The starting design was a 73-residue minibinder of three helices, modelled against the outer membrane lipoprotein Blc from Neisseriaceae.

Target sequence: MKFKLSVFLGLALTAMIARGSESSDLQTVERVDVARYMGTWYEIARLPMPFQKQCAADVTATYTLNADTTIKVVNRCRQADGSWSEAEGLARAQNESNSKLKVSFLPKVLRWLPVGKAPYWIMALDEEYENVMVGQPDRKYLWLLSRQPHMDEETYQSYLTQAKSQGYDLSNLIRTRHH

Starting binder: ESLREAMEREASHVKGGVRERFANGADKQALIDNLEVGLIQIDAFKIKFPEAAEFMQLLREGVEESIAELRAQ

Co-folded model of the target and the binder:
Amino acid sequence: MKFKLSVFLGLALTAMIARGSESSDLQTVERVDVARYMGTWYEIARLPMPFQKQCAADVTATYTLNADTTIKVVNRCRQADGSWSEAEGLARAQNESNSKLKVSFLPKVLRWLPVGKAPYWIMALDEEYENVMVGQPDRKYLWLLSRQPHMDEETYQSYLTQAKSQGYDLSNLIRTRHH
Amino acid sequence: ESLREAMEREASHVKGGVRERFANGADKQALIDNLEVGLIQIDAFKIKFPEAAEFMQLLREGVEESIAELRAQ
Repeated sequence: MKFKLSVFLGLALTAMIARGSESSDLQTVERVDVARYMGTWYEIARLPMPFQKQCAADVTATYTLNADTTIKVVNRCRQADGSWSEAEGLARAQNESNSKLKVSFLPKVLRWLPVGKAPYWIMALDEEYENVMVGQPDRKYLWLLSRQPHMDEETYQSYLTQAKSQGYDLSNLIRTRHH
Repeated sequence: ESLREAMEREASHVKGGVRERFANGADKQALIDNLEVGLIQIDAFKIKFPEAAEFMQLLREGVEESIAELRAQ
């Protein structure tokens, strides 16, 4: 399989938008078991994201726990011409309960700089770690993810209700296609 | 705030970050050396991921300015 490596250029946008939202608390889950959270997640729905504009279908995120407790992030999607786009980043938990993380896609040698880090806030996660909703404190971006390329409709609607109750505008929500 | 303005604001934090490291006792030449490696990596990143080139260029300018500031110390 040939990879046409295209970078999701959301690093700058995501980090810039999310840095300033401190006074309006987005609620997150109480605690996350990081080891259970690892592995591959299928995107079920998202709010429009500039660095995913090339993503036509088959959007996944794969998380791998490193020995130093950081998390390797690999995002993949299929483009309209059938080729794959892939990006690699690094995530780190920001709180003891692991419900609030930051992700960076900067070149490794520059990750010590206070730039380019995007909030990754786990807003809902079911008991079996099958379905998750991820947002940011500024409410501009949202992802519904599942271990399968589909999500039960009752769970899906429950997540949308939770996001709306927390101030999200979902009128432009994209339902992600999987083949 | 426009996407360009947000990128400029984010990239503007490079200088503050370097100044803070220096003020907290980091070795001046070690900072410069790391930043110079960073210029090489930024240039490689722009080639591999041209859709990131605008932000990478703004980041590059902040790194160059930081090197110049450190050398003027």

Helices 1 and 2 of the binder lay against the target's largely hydrophobic stretch from Pro107 to Gly116, and helix 3 also reached Pro107. Helices 1 and 3 and the loop preceding helix 3 met the target's N-terminal segment, including Leu9, Met16 and Arg19. All structures and binding outcomes here were computed, not measured. Each trial made one change to the reference, the best design up to that point.

Binding was evaluated for Glu10Leu, which was predicted to hurt it badly. In helix 1, Glu10 had packed on the target's Met16 and Val115, formed a salt bridge with Arg19 and hydrogen-bonded to the Gly116 backbone. Leucine can make neither polar interaction, which may be why the variant had no reliable pose.

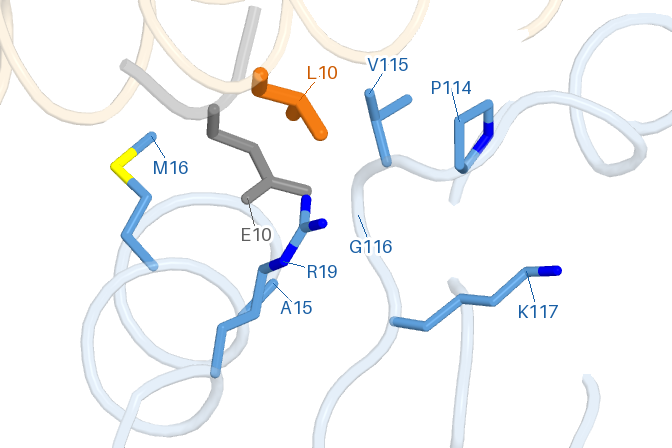
Glu10Leu laid onto the reference pose near target Met16, Arg19, Val115 and Gly116, with the old side chain gray, the new one orange and target residues blue. In every panel, a dashed line is a polar contact in that particular model; the text counts only contacts that most of the models share.

The binder carrying Phe45Tyr fell far short of the reference in predicted binding. Phe45, in helix 2, had rested against the target's Pro107, but the tyrosine variant could not be placed with confidence. The added hydroxyl may have lacked room or a polar partner.

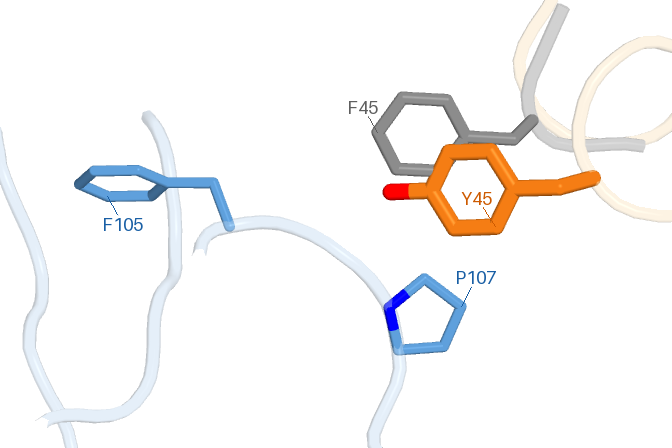
Phe45Tyr with target Phe105 and Pro107.

All told, the Glu10Ile variant was predicted to bind much more weakly. Like leucine, isoleucine gave no dependable pose. The two results suggested that hydrophobic packing could not replace the carboxylate's interactions with the target's Arg19 and Gly116.

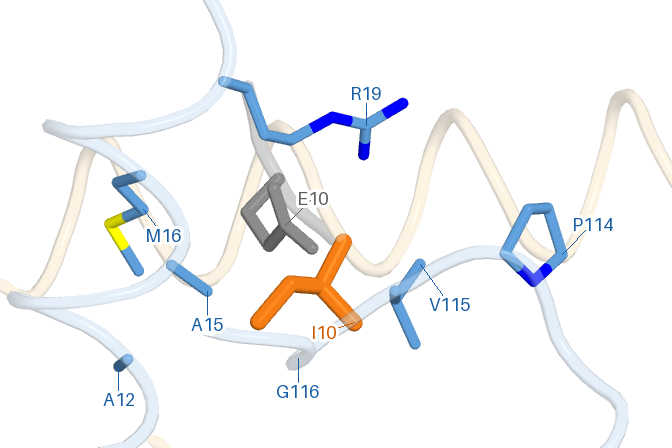
Glu10Ile laid onto the reference pose near target Met16, Arg19, Val115 and Gly116.

The Phe49His variant's predicted affinity increased, and it became the reference. In the binder's loop, Phe49 had only grazed the target's Leu5, whereas histidine grazed Glu86. Binder Val14 gained packing on target Val115 and binder Gln41 on Pro107, while binder Ala52 left Leu9. A polar ring may have suited this lightly engaged position, although its own faint contact explained little.

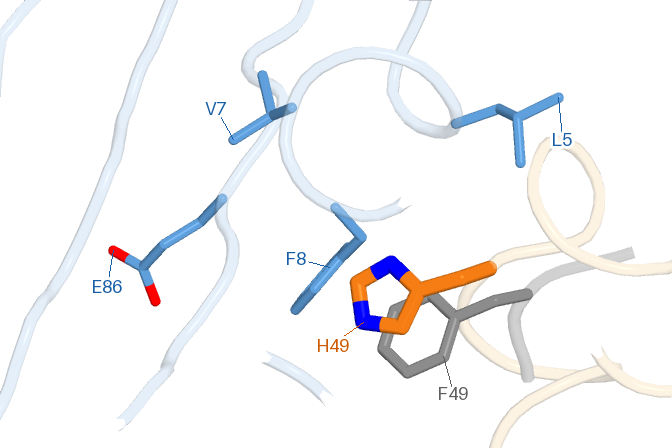
Phe49His with target Leu5, Val7, Phe8 and Glu86.

With Phe55Tyr added, the binder was predicted to engage the target far less strongly than the reference did. Phe55, in helix 3, had only brushed the target's Leu106 in the reference, yet tyrosine left no convincing pose. A hydroxyl may have been unwelcome in nonpolar surroundings, but so light a contact did not account for the size of the loss.

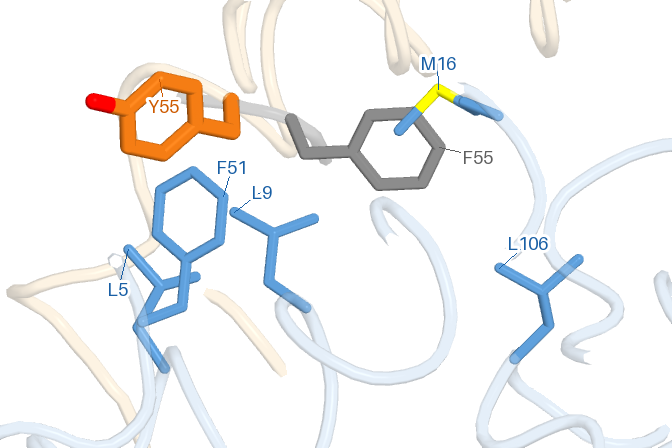
Phe55Tyr laid onto the reference pose near target Met16, Phe51 and Leu106.

For the Leu3Arg variant, computed affinity declined steeply. Leu3, near the start of helix 1, had no consistent target contact in the reference, and the arginine variant could not be placed reliably. The contacts offered no explanation.

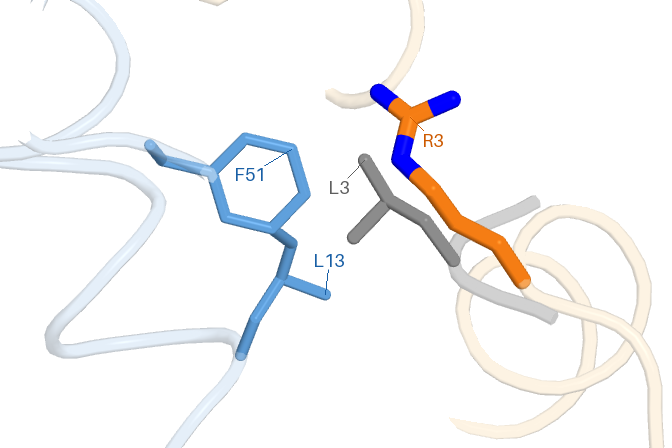
Leu3Arg laid onto the reference pose near target Leu13 and Phe51.

Binding was evaluated for Gln41Leu, which greatly weakened it in the prediction. Gln41, in helix 2, had packed on the target's Pro107 and Val109 and hydrogen-bonded to the Val109 backbone. No trustworthy pose emerged with leucine, whose shorter, branched, nonpolar side chain probably fitted poorly against exposed backbone.

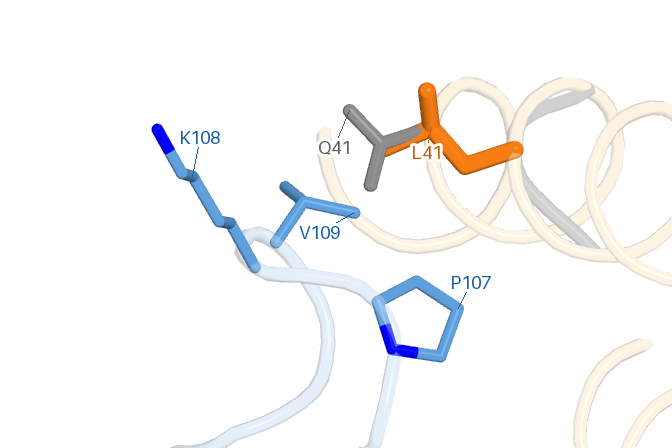
Gln41Leu laid onto the reference pose near target Pro107, Lys108 and Val109.

The binder carrying Val14Trp was predicted to underperform the reference by a wide margin. Val14, in helix 1, had nestled against the target's Leu113 and Val115. Tryptophan gave no settled pose, plausibly because its large ring could not fit a space suited to valine.

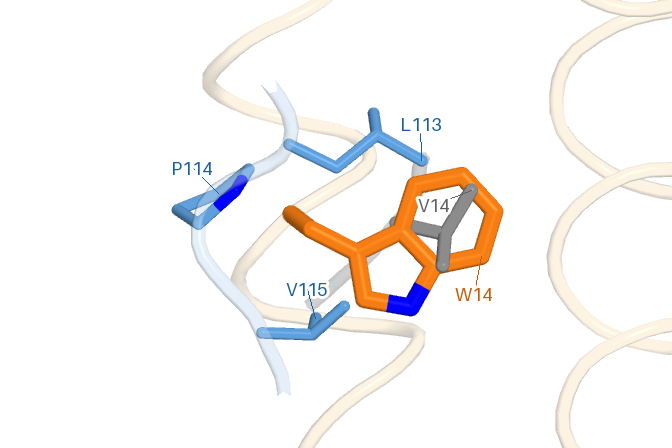
Val14Trp laid onto the reference pose near target Leu113, Pro114 and Val115.

All told, the Asn34Lys variant was predicted to bind much more strongly, and it became the reference, with His49 retained. In helix 2, Asn34 had hydrogen-bonded to the backbone of the target's Val109. Lysine instead packed on Val109 and Trp112, and its long aliphatic stem probably covered them better while leaving the charge exposed. Binder Glu51 also gained contact with target Lys53 and binder Phe55 with Gly116, while binder Leu35 left Trp112.

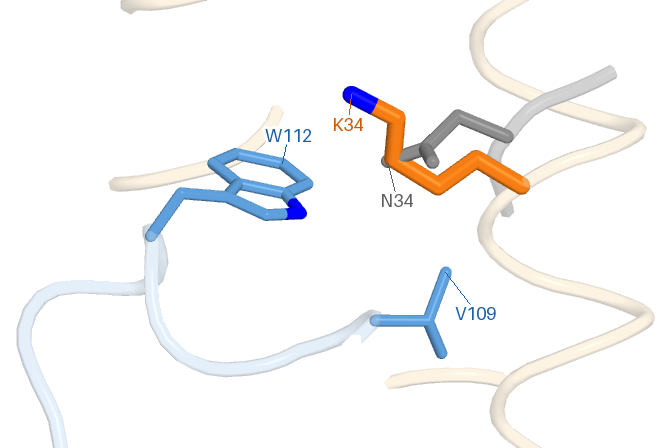
Asn34Lys with target Val109 and Trp112.

The Gln41Asn variant's predicted affinity decreased sharply. Asparagine still touched the target's Val109 but lost Pro107 and the backbone hydrogen bond, and the pose shifted. The binder's Leu3, Ala6 and Met7 picked up target Pro50 or Phe51, while its Glu10, Leu31 and Lys34 lost packing on Val115, Trp112 and Val109, respectively. An amide one carbon shorter apparently lacked the necessary reach.

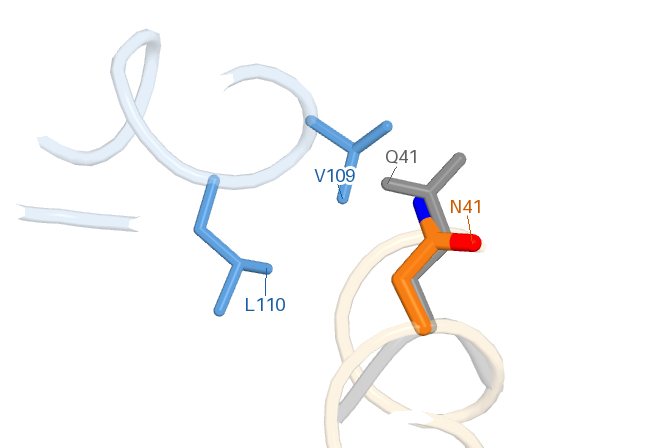
Gln41Asn near target Val109 and Leu110, with the old binder laid onto the new pose.

The Val18Tyr variant was predicted to engage the target much less strongly than the reference did. Val18, in helix 1, had only skimmed the target's Trp112 and Leu113. Tyrosine yielded no credible pose, perhaps because its ring crowded these residues or the binder's own helices.

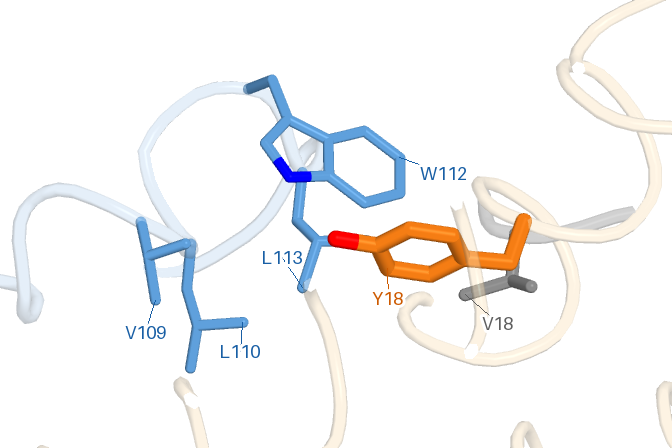
Val18Tyr laid onto the reference pose near target Val109, Leu110, Trp112 and Leu113.

For the Glu51Ser variant, predicted affinity declined. In the binder's loop, Glu51 had packed on the target's Phe51, Lys53 and Gln54 and hydrogen-bonded to Gln54. Serine kept the hydrogen bond but packed only on Lys53, and binder Phe55 lost target Gly116. The hydrogen bond alone seemed insufficient without glutamate's reach or charge.

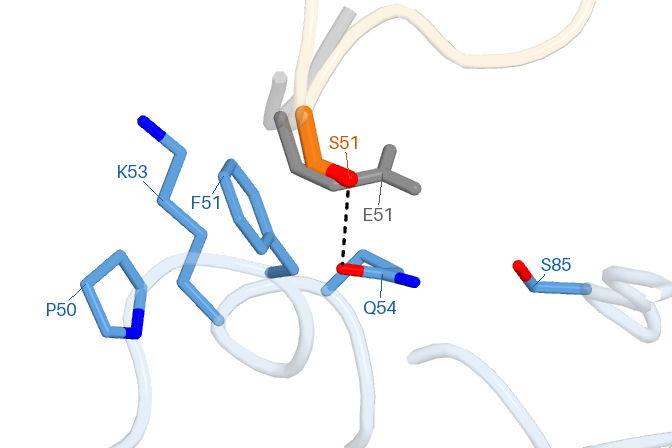
Glu51Ser with target Phe51, Lys53 and Gln54.

Binding was evaluated for Leu59Met, which was predicted to neither help nor hurt appreciably, so the reference stayed. Leu59, in helix 3, had packed on the target's Val115, and methionine reached Leu106 as well. Binder His49, however, lost the hydrogen bond it made to the target's Glu86 backbone in the reference. Either hydrophobic side chain appeared to serve here.

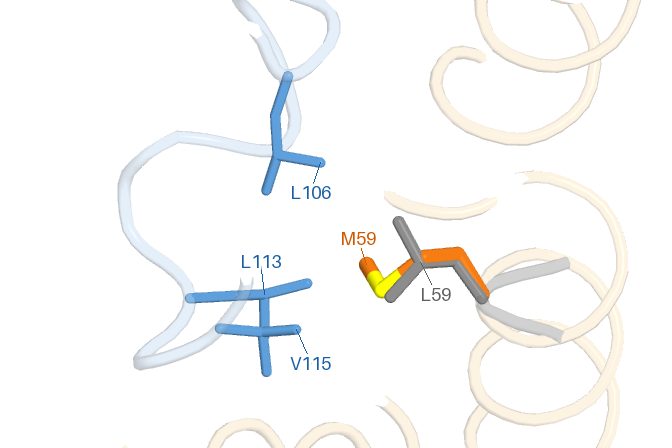
Leu59Met with target Leu106, Leu113 and Val115.

The binder carrying Ala52Ile underperformed the reference in predicted binding. Ala52, in the loop, had touched the target's Phe51, and isoleucine added Leu9. Binder Leu35 and Phe45 gained target Trp112 and Leu106, respectively. However, binder His49 lost its hydrogen bond to Glu86, binder Glu51 left Lys53, and binder Phe55 left target Phe51. The extra bulk may have displaced its neighbours.

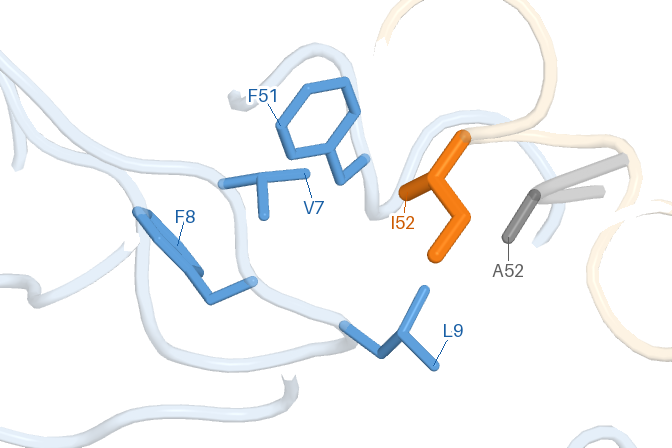
Ala52Ile with target Val7, Phe8, Leu9 and Phe51.

All told, the Gln41Glu variant was predicted to bind about as well as the reference and was not carried forward. Glutamate kept the packing on the target's Pro107 and Val109 but lost the backbone hydrogen bond, while binder Leu35 gained target Trp112 and binder Met56 gained Leu106. Alongside leucine and asparagine, this suggested that glutamine's length and polar shape mattered more than that particular bond.

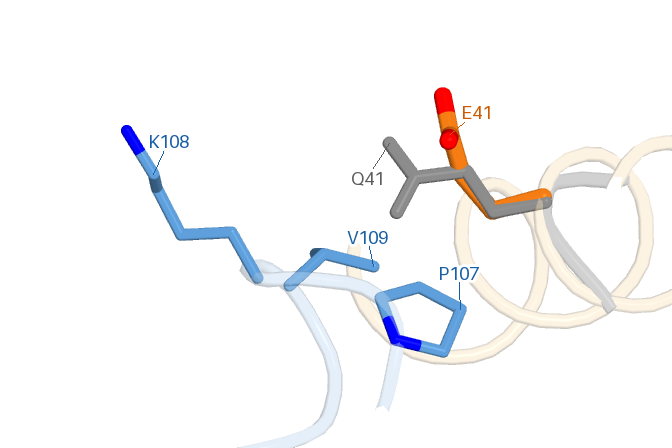
Gln41Glu with target Pro107, Lys108 and Val109.

The Glu51Met variant's predicted affinity decreased. Methionine packed on the target's Lys53 and Gln54 but lost target Phe51 and the hydrogen bond to Gln54. Binder Phe45 gained target Phe105, while binder His49 lost its bond to Glu86. Serine and methionine both gave up the Phe51 contact and a negative charge near Lys53, so either loss could have contributed.

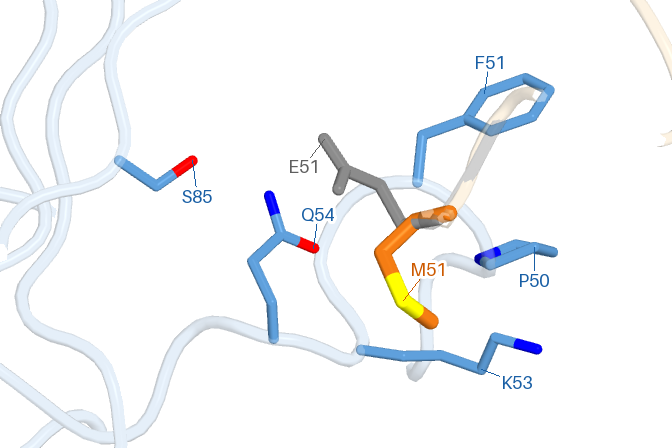
Glu51Met with target Phe51, Lys53 and Gln54.

The best design was Asn34Lys/Phe49His, which had a confidently modelled interface and far better predicted binding than the start.

Final binder: ESLREAMEREASHVKGGVRERFANGADKQALIDKLEVGLIQIDAFKIKHPEAAEFMQLLREGVEESIAELRAQ

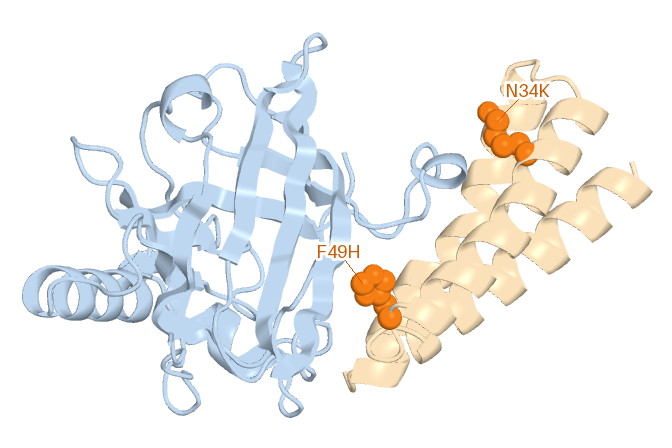
The final complex, with the target pale blue, the binder pale orange and the changed side chains, Lys34 and His49, as orange spheres.

The predictions favored a binder that covered the target from Pro107 to Gly116 with closely fitted side chains. Binder Phe45, Met56 and Gln41 met Pro107, and Ile42 met Leu110. Binder Val37, Gln41 and Lys34 covered Val109, while Arg21, Leu31 and Lys34 covered Trp112. Binder Glu10, Val14 and Leu59 surrounded Val115. Within this patch, the predictions preferred long-stemmed lysine at binder position 34, glutamine or glutamate at 41, glutamate at 10 beside the Gly116 backbone, and leucine or methionine at 59.

In the binder's loop, they favored histidine at 49 against target Glu86 and Ala87, glutamate at 51 against Phe51, Lys53 and Gln54, and small alanine at 52. They disfavored large aromatics in place of binder Val14 or Val18, hydroxyls on Phe45 or Phe55, arginine at 3, hydrophobic replacements for Glu10, Gln41 or Glu51, and shorter side chains at 41 or 51.